# Antibody Fv variants against a Lentzea universal stress protein

The target was a nucleotide-binding universal stress protein of the UspA family from Lentzea.

Target sequence: MSDNELRPIVVGVDGSAAGAAAFRWAAAEARRWGCSLDAISVWHMDYGVMTNPRAVASGLDPASMEAENRSVLEAATADAEDADVRRILIEGDAKKLLVEMSRDARMLVVGNRGRGTVSELLLGSVSAYCVHHATCPVVVVKTP

Starting binder, with VH and VL each numbered sequentially: VH: EVTLKESGPALVKPTQTLTLTCTFSGFSKLFNDVMLGWIRQPPGKALEWLANIITPYYKRYNPSLKNRLTISKDTSKNQVVLTMTNMDPVDTATYYCARIGHKSFDVWGQGTMVTVSS VL: DIQMTQSPSSLSASVGDRVTITCLASEDISGSLAWYQQKPGKAPKLLIYAAGFLQSGVPSRFSGSGSGTDYTLTISSLQPEDFATYYCQQFWDETLTFGGGTKVEIK

All structures were modelled, and every effect on binding was predicted from them rather than measured.

## Variant 1: VL Ala50 to Ser

VL Ala50, in CDR-L2, rested against target Tyr47. The Ser form was predicted to grip the target about as tightly, so the starting design remained the running best. Serine still met Tyr47, suggesting that either small side chain fitted there.

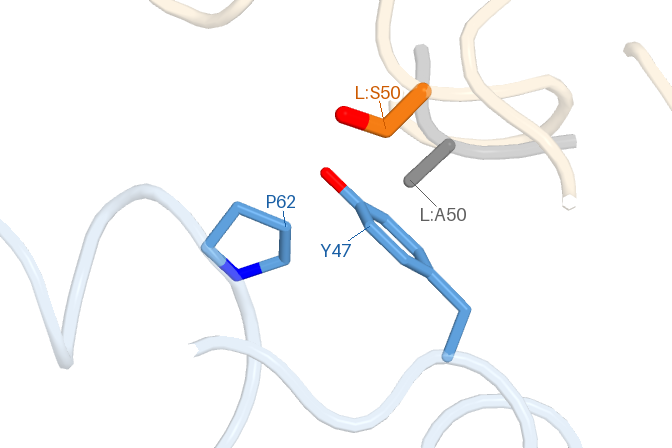
VL Ala50 to Ser near target Tyr47 and Pro62, with the old side chain gray, the new one orange and target residues blue. The close-ups each come from a single predicted structure, whose polar contacts are dashed; the description keeps to bonds found in a majority of the models.

## Variant 2: VH Arg60 to Ser and VH His102 to Phe

VH Arg60, in CDR-H2, formed a salt bridge with target Glu100. VH His102, in CDR-H3, touched target Trp43, Pro62 and Ala63 and hydrogen-bonded to Glu66. Once Ser and Phe replaced them, predicted affinity was higher, and both changes were carried forward.

VH Ser60 made no lasting contact, while VH Phe102 lay against target Trp43, Met45, Met50, Pro62 and Glu91. A nonpolar ring may have suited this largely hydrophobic patch, although neither change was tested alone.

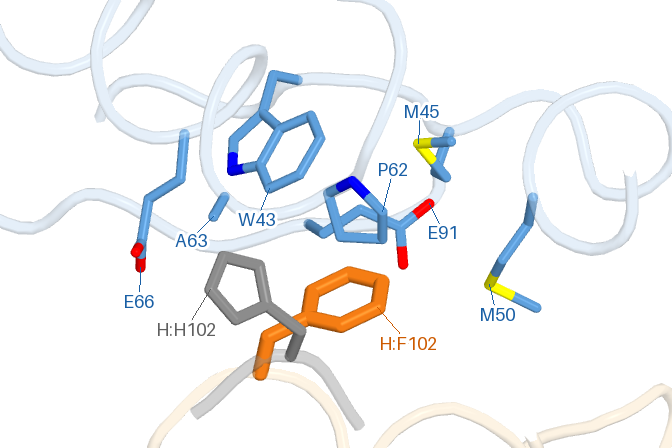
VH His102 to Phe among target Trp43, Met45, Met50, Pro62 and Glu66.

## Variant 3: VH Leu30 to Ile

VH Leu30, in CDR-H1, leaned on target Glu74 and Arg87, and its backbone hydrogen-bonded to the latter. For the Ile variant, predicted binding persisted essentially unchanged, and Leu stayed. Isoleucine, similar in size and hydrophobicity, reproduced those contacts.

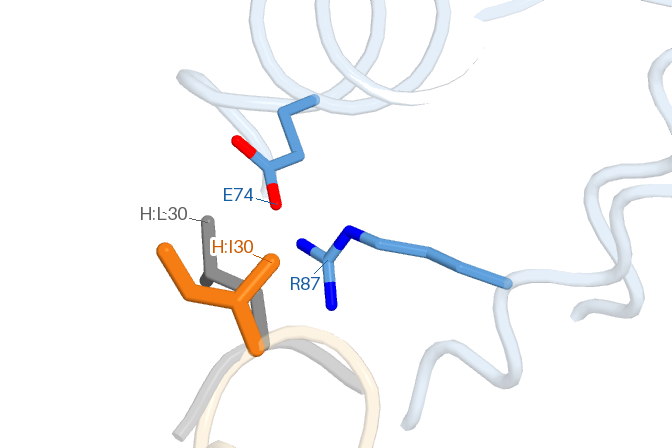
VH Leu30 to Ile beside target Glu74 and Arg87.

## Variant 4: VH Tyr58 to Leu

VH Tyr58, in CDR-H2, touched target Met101 and hydrogen-bonded to Glu100. The binder bearing Leu was expected to stick about as well as the running best, which was retained.

Leucine only grazed target Leu97, Glu100 and Met101. Elsewhere, VH Asn32 gained a backbone hydrogen bond with target Arg87, and VH Asp33 a salt bridge with target Arg70. These may have compensated, or the tyrosine may have contributed little.

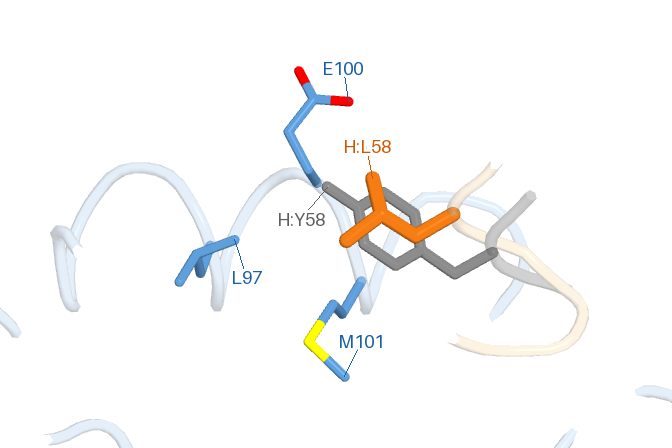
VH Tyr58 to Leu near target Leu97, Glu100 and Met101.

## Variant 5: VH Gly101 to Leu

VH Gly101, in CDR-H3, had no stable contact with the target. The prediction for Leu was a probable improvement, and this variant became the running best.

Leucine also lacked a stable contact, so direct packing did not explain the gain. The binder shifted, forming the bonds from VH Asn32 and Asp33 seen in variant 4 and bringing VH Asp33 against target Ile88. Replacing a flexible glycine may have restricted the loop in a way that favored this pose.

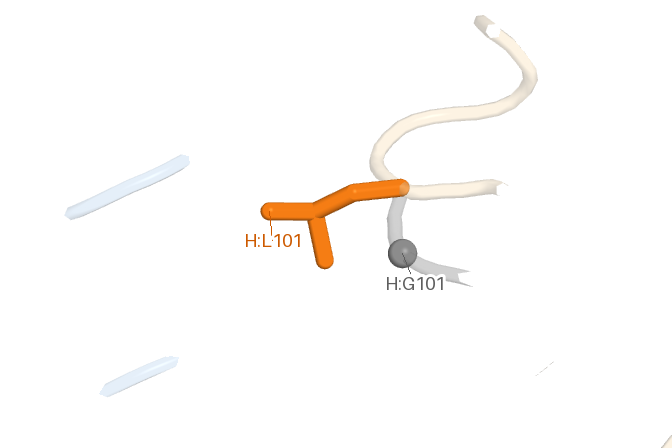
VH Gly101 to Leu, with no target residue close enough to draw.

## Variant 6: VH Asp33 to Gln and VH Tyr57 to Met

VH Asp33, in CDR-H1, paired with target Arg70, touched Ile88 and hydrogen-bonded to the Leu89 backbone. VH Tyr57, in CDR-H2, brushed target Pro8, Glu100, Met101 and Asp104. The form with Gln and Met was predicted to grip less tightly and was set aside.

VH Met57 settled against target Pro8 and Asp104. VH Gln33 touched target Arg86 and Ile88 without aspartate's salt bridge or hydrogen bond. The missing charge was a plausible cause, though the methionine may have contributed.

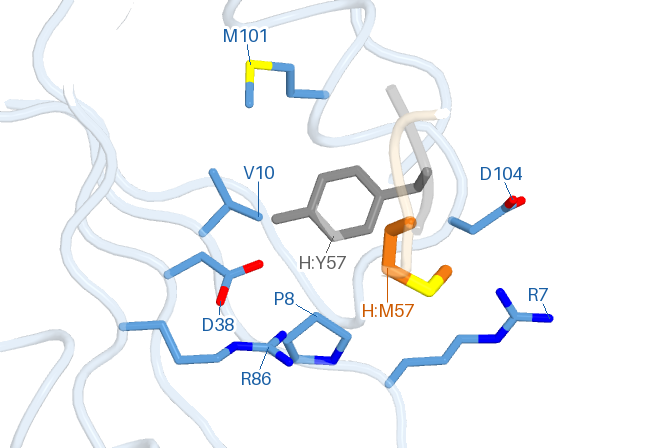
VH Tyr57 to Met near target Pro8, Met101 and Asp104.

## Variant 7: VH Tyr57 to Arg and VL Phe53 to Ile

VH Tyr57 made only the light contacts just described, while VL Phe53, in CDR-L2, lay on target Asp61 and Pro62. With Arg and Ile in the sequence, computed affinity was lower, and neither was kept.

VH Arg57 touched target Pro8 but sat near the positively charged Arg86, and VL Ile53 met target Met50 and Pro62. Charge repulsion, the loss of aromatic surface or both could have been responsible.

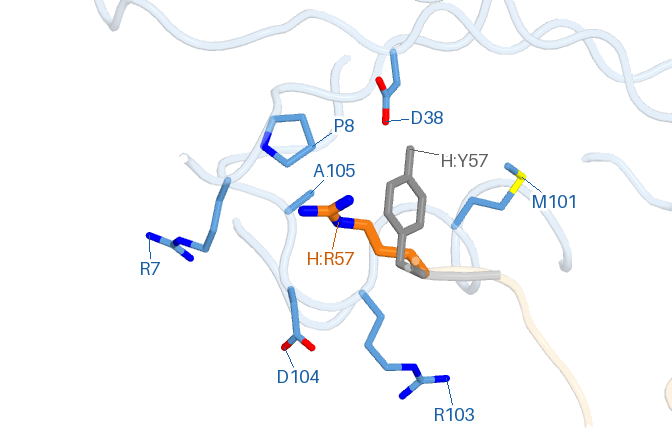
VH Tyr57 to Arg near target Arg7, Pro8, Arg103 and Asp104.

## Variant 8: VH Asp33 to Arg

This change reversed the charge of VH Asp33, the salt-bridge partner of target Arg70. For the Arg variant, modelled binding deteriorated sharply, and Asp stayed.

Arginine paired with target Glu66 but brought positive charge close to Arg70. VH Leu30 lost its packing and VH Asn32 its backbone bond, suggesting that repulsion and added bulk unsettled CDR-H1 more than a new salt bridge could offset.

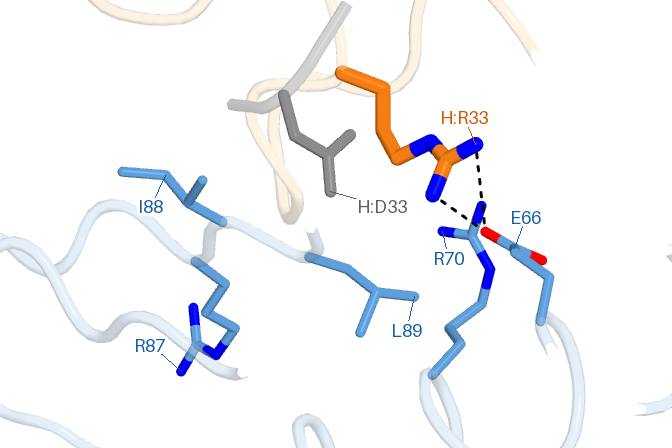
VH Asp33 to Arg among target Glu66, Arg70, Ile88 and Leu89.

## Variant 9: VH Asp33 to Leu and VH Phe102 to Glu

VH Asp33 engaged target Arg70, Ile88 and Leu89, while VH Phe102 now covered target Trp43, Pro62, Ala63 and Glu66. The binder bearing Leu and Glu was predicted to stick far worse than the running best and was dropped.

It could not be placed reliably on the target, so its contacts were unknown. Removing the partner of target Arg70 and putting an acid on a hydrophobic patch beside target Glu66 were both plausible penalties.

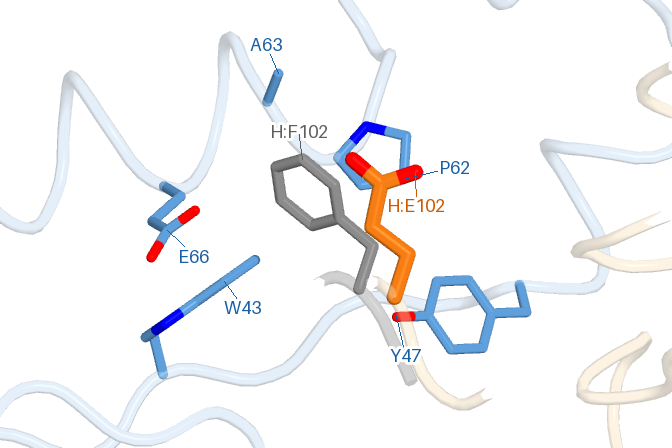
VH Phe102 to Glu with target Trp43, Pro62, Ala63 and Glu66.

## Variant 10: VH Lys103 to Ile and VL Gly31 to Ile

VH Lys103, in CDR-H3, lay against target Tyr47 and formed a salt bridge with Glu91. VL Gly31, in CDR-L1, skimmed the same tyrosine. Ile at both positions was predicted to be a large impairment, and the running best stood.

No dependable pose emerged. The lost charge or crowding where glycine had left room might have been responsible.

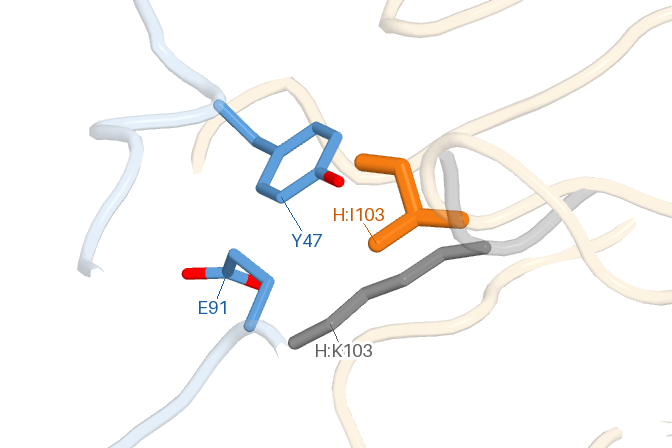
VH Lys103 to Ile, laid onto the earlier design's pose, with target Tyr47 and Glu91.

## Variant 11: VH Tyr58 to Arg and VH Phe102 to Leu

VH Tyr58 by now rested on target Ile90, Leu97 and Met101, and VH Phe102 on the patch around target Trp43. The form with Arg and Leu was predicted to grip more tightly and became the running best.

VH Arg58 touched target Leu97 and formed a salt bridge with Glu100, while VH Leu102 preserved phenylalanine's contacts. VH Thr55 and Tyr57 also gained packing, although salt bridges to target Glu91 and Lys96 were lost. The new charge pair may have helped, but its effect was not separated from the leucine's.

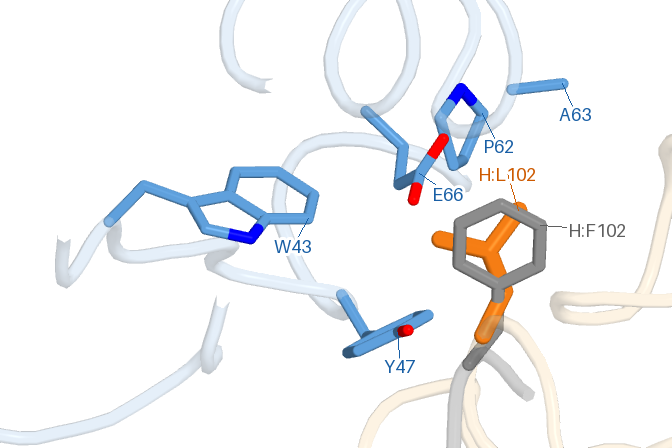
VH Phe102 to Leu beside target Trp43, Pro62, Ala63 and Glu66.

## Variant 12: VH Phe31 to Gln

VH Phe31, in CDR-H1, nestled against target Arg70, Leu73 and Arg87. Once Gln was in the sequence, predicted affinity was much lower, so Phe was retained.

Glutamine scarcely reached target Arg70 and Glu74. The backbones of VH Leu30 and Asn32 lost their bonds to target Arg87, although VH Asn32 found other hydrogen bonds. The ring had probably anchored the loop against the leucine and the arginines' aliphatic stems, a role poorly suited to a polar amide.

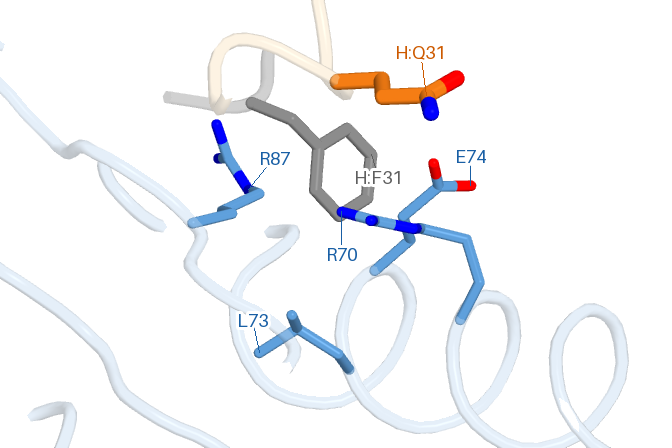
VH Phe31 to Gln among target Arg70, Leu73, Glu74 and Arg87.

## Variant 13: VH Tyr57 to Arg and VL Phe53 to Ile

The changes from variant 7 recurred in a new setting. VH Tyr57 now pressed against target Glu100, Met101 and Arg103 and hydrogen-bonded to Asp104, while VL Phe53 covered target Met50, Asp61 and Pro62. For this variant, predicted binding deteriorated greatly, and it was discarded.

The pose was too uncertain to assign contacts. The aromatic residues may have been costlier to replace once they were more fully engaged.

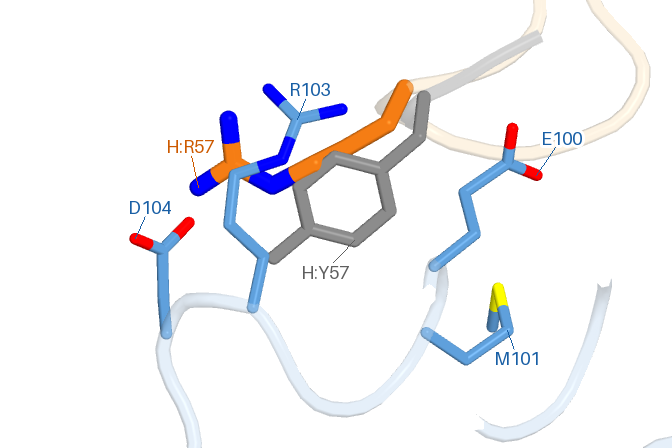
VH Tyr57 to Arg, laid onto the earlier design's pose, with target Glu100, Met101, Arg103 and Asp104.

## Variant 14: VH Leu30 to Ser and VH Arg58 to Leu

VH Leu30 contacted target Glu74 and Arg87, and VH Arg58 engaged target Leu97 and Glu100. The binder bearing Ser and Leu was expected to stick much worse than the running best, and neither change was kept.

VH Ser30 held the backbone hydrogen bond but lost the packing. VH Leu58 made only glancing contacts and no salt bridge. Since leucine there had earlier matched tyrosine, any cost at that position probably reflected the loss of arginine rather than a clash.

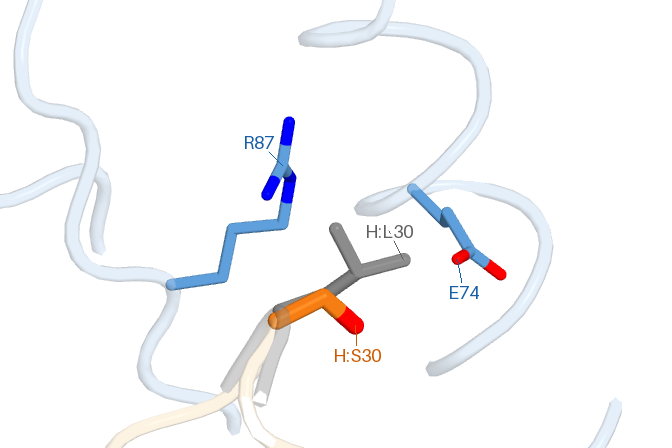
VH Leu30 to Ser beside target Glu74 and Arg87.

## The final design and what the predictions favored

Variant 11 was the best overall and was predicted to bind far better than the start. Its net changes, all in VH, were Tyr58 to Arg, Arg60 to Ser, Gly101 to Leu and His102 to Leu.

Final sequence: VH: EVTLKESGPALVKPTQTLTLTCTFSGFSKLFNDVMLGWIRQPPGKALEWLANIITPYRKSYNPSLKNRLTISKDTSKNQVVLTMTNMDPVDTATYYCARILLKSFDVWGQGTMVTVSS VL: DIQMTQSPSSLSASVGDRVTITCLASEDISGSLAWYQQKPGKAPKLLIYAAGFLQSGVPSRFSGSGSGTDYTLTISSLQPEDFATYYCQQFWDETLTFGGGTKVEIK

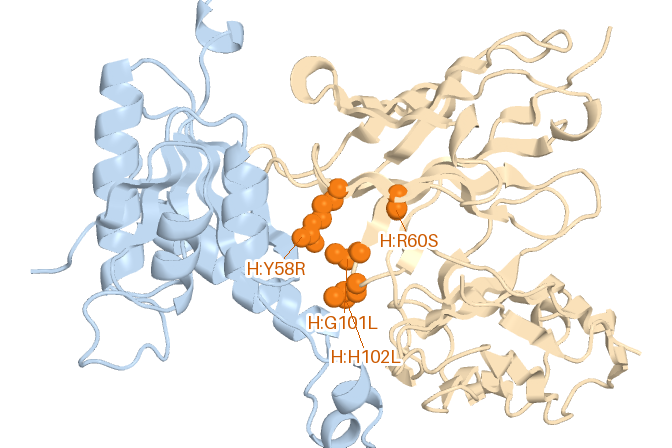
The final complex, with the target pale blue, the binder pale orange and side chains that differ from the start as orange spheres.

The predictions most clearly favored an aromatic ring at VH 31 against target Leu73 and an acid at VH 33 facing target Arg70. Either Leu or Ile served at VH 30. Leu was preferred over Gly at VH 101 and touched target Glu66 in the final model.

Evidence from paired changes was less direct. It favored Leu or Phe at VH 102 against target Trp43 and Pro62, and Arg at VH 58 opposite target Glu100. It also supported keeping the aromatic VH Tyr57 and VL Phe53, along with VH Lys103 and the small VL Gly31 beside target Tyr47.

The predictions argued against positive charge at VH 33 and a polar amide at VH 31. More tentatively, they disfavored positive charge at VH 57, an acid at VH 102 and a small polar residue at VH 30.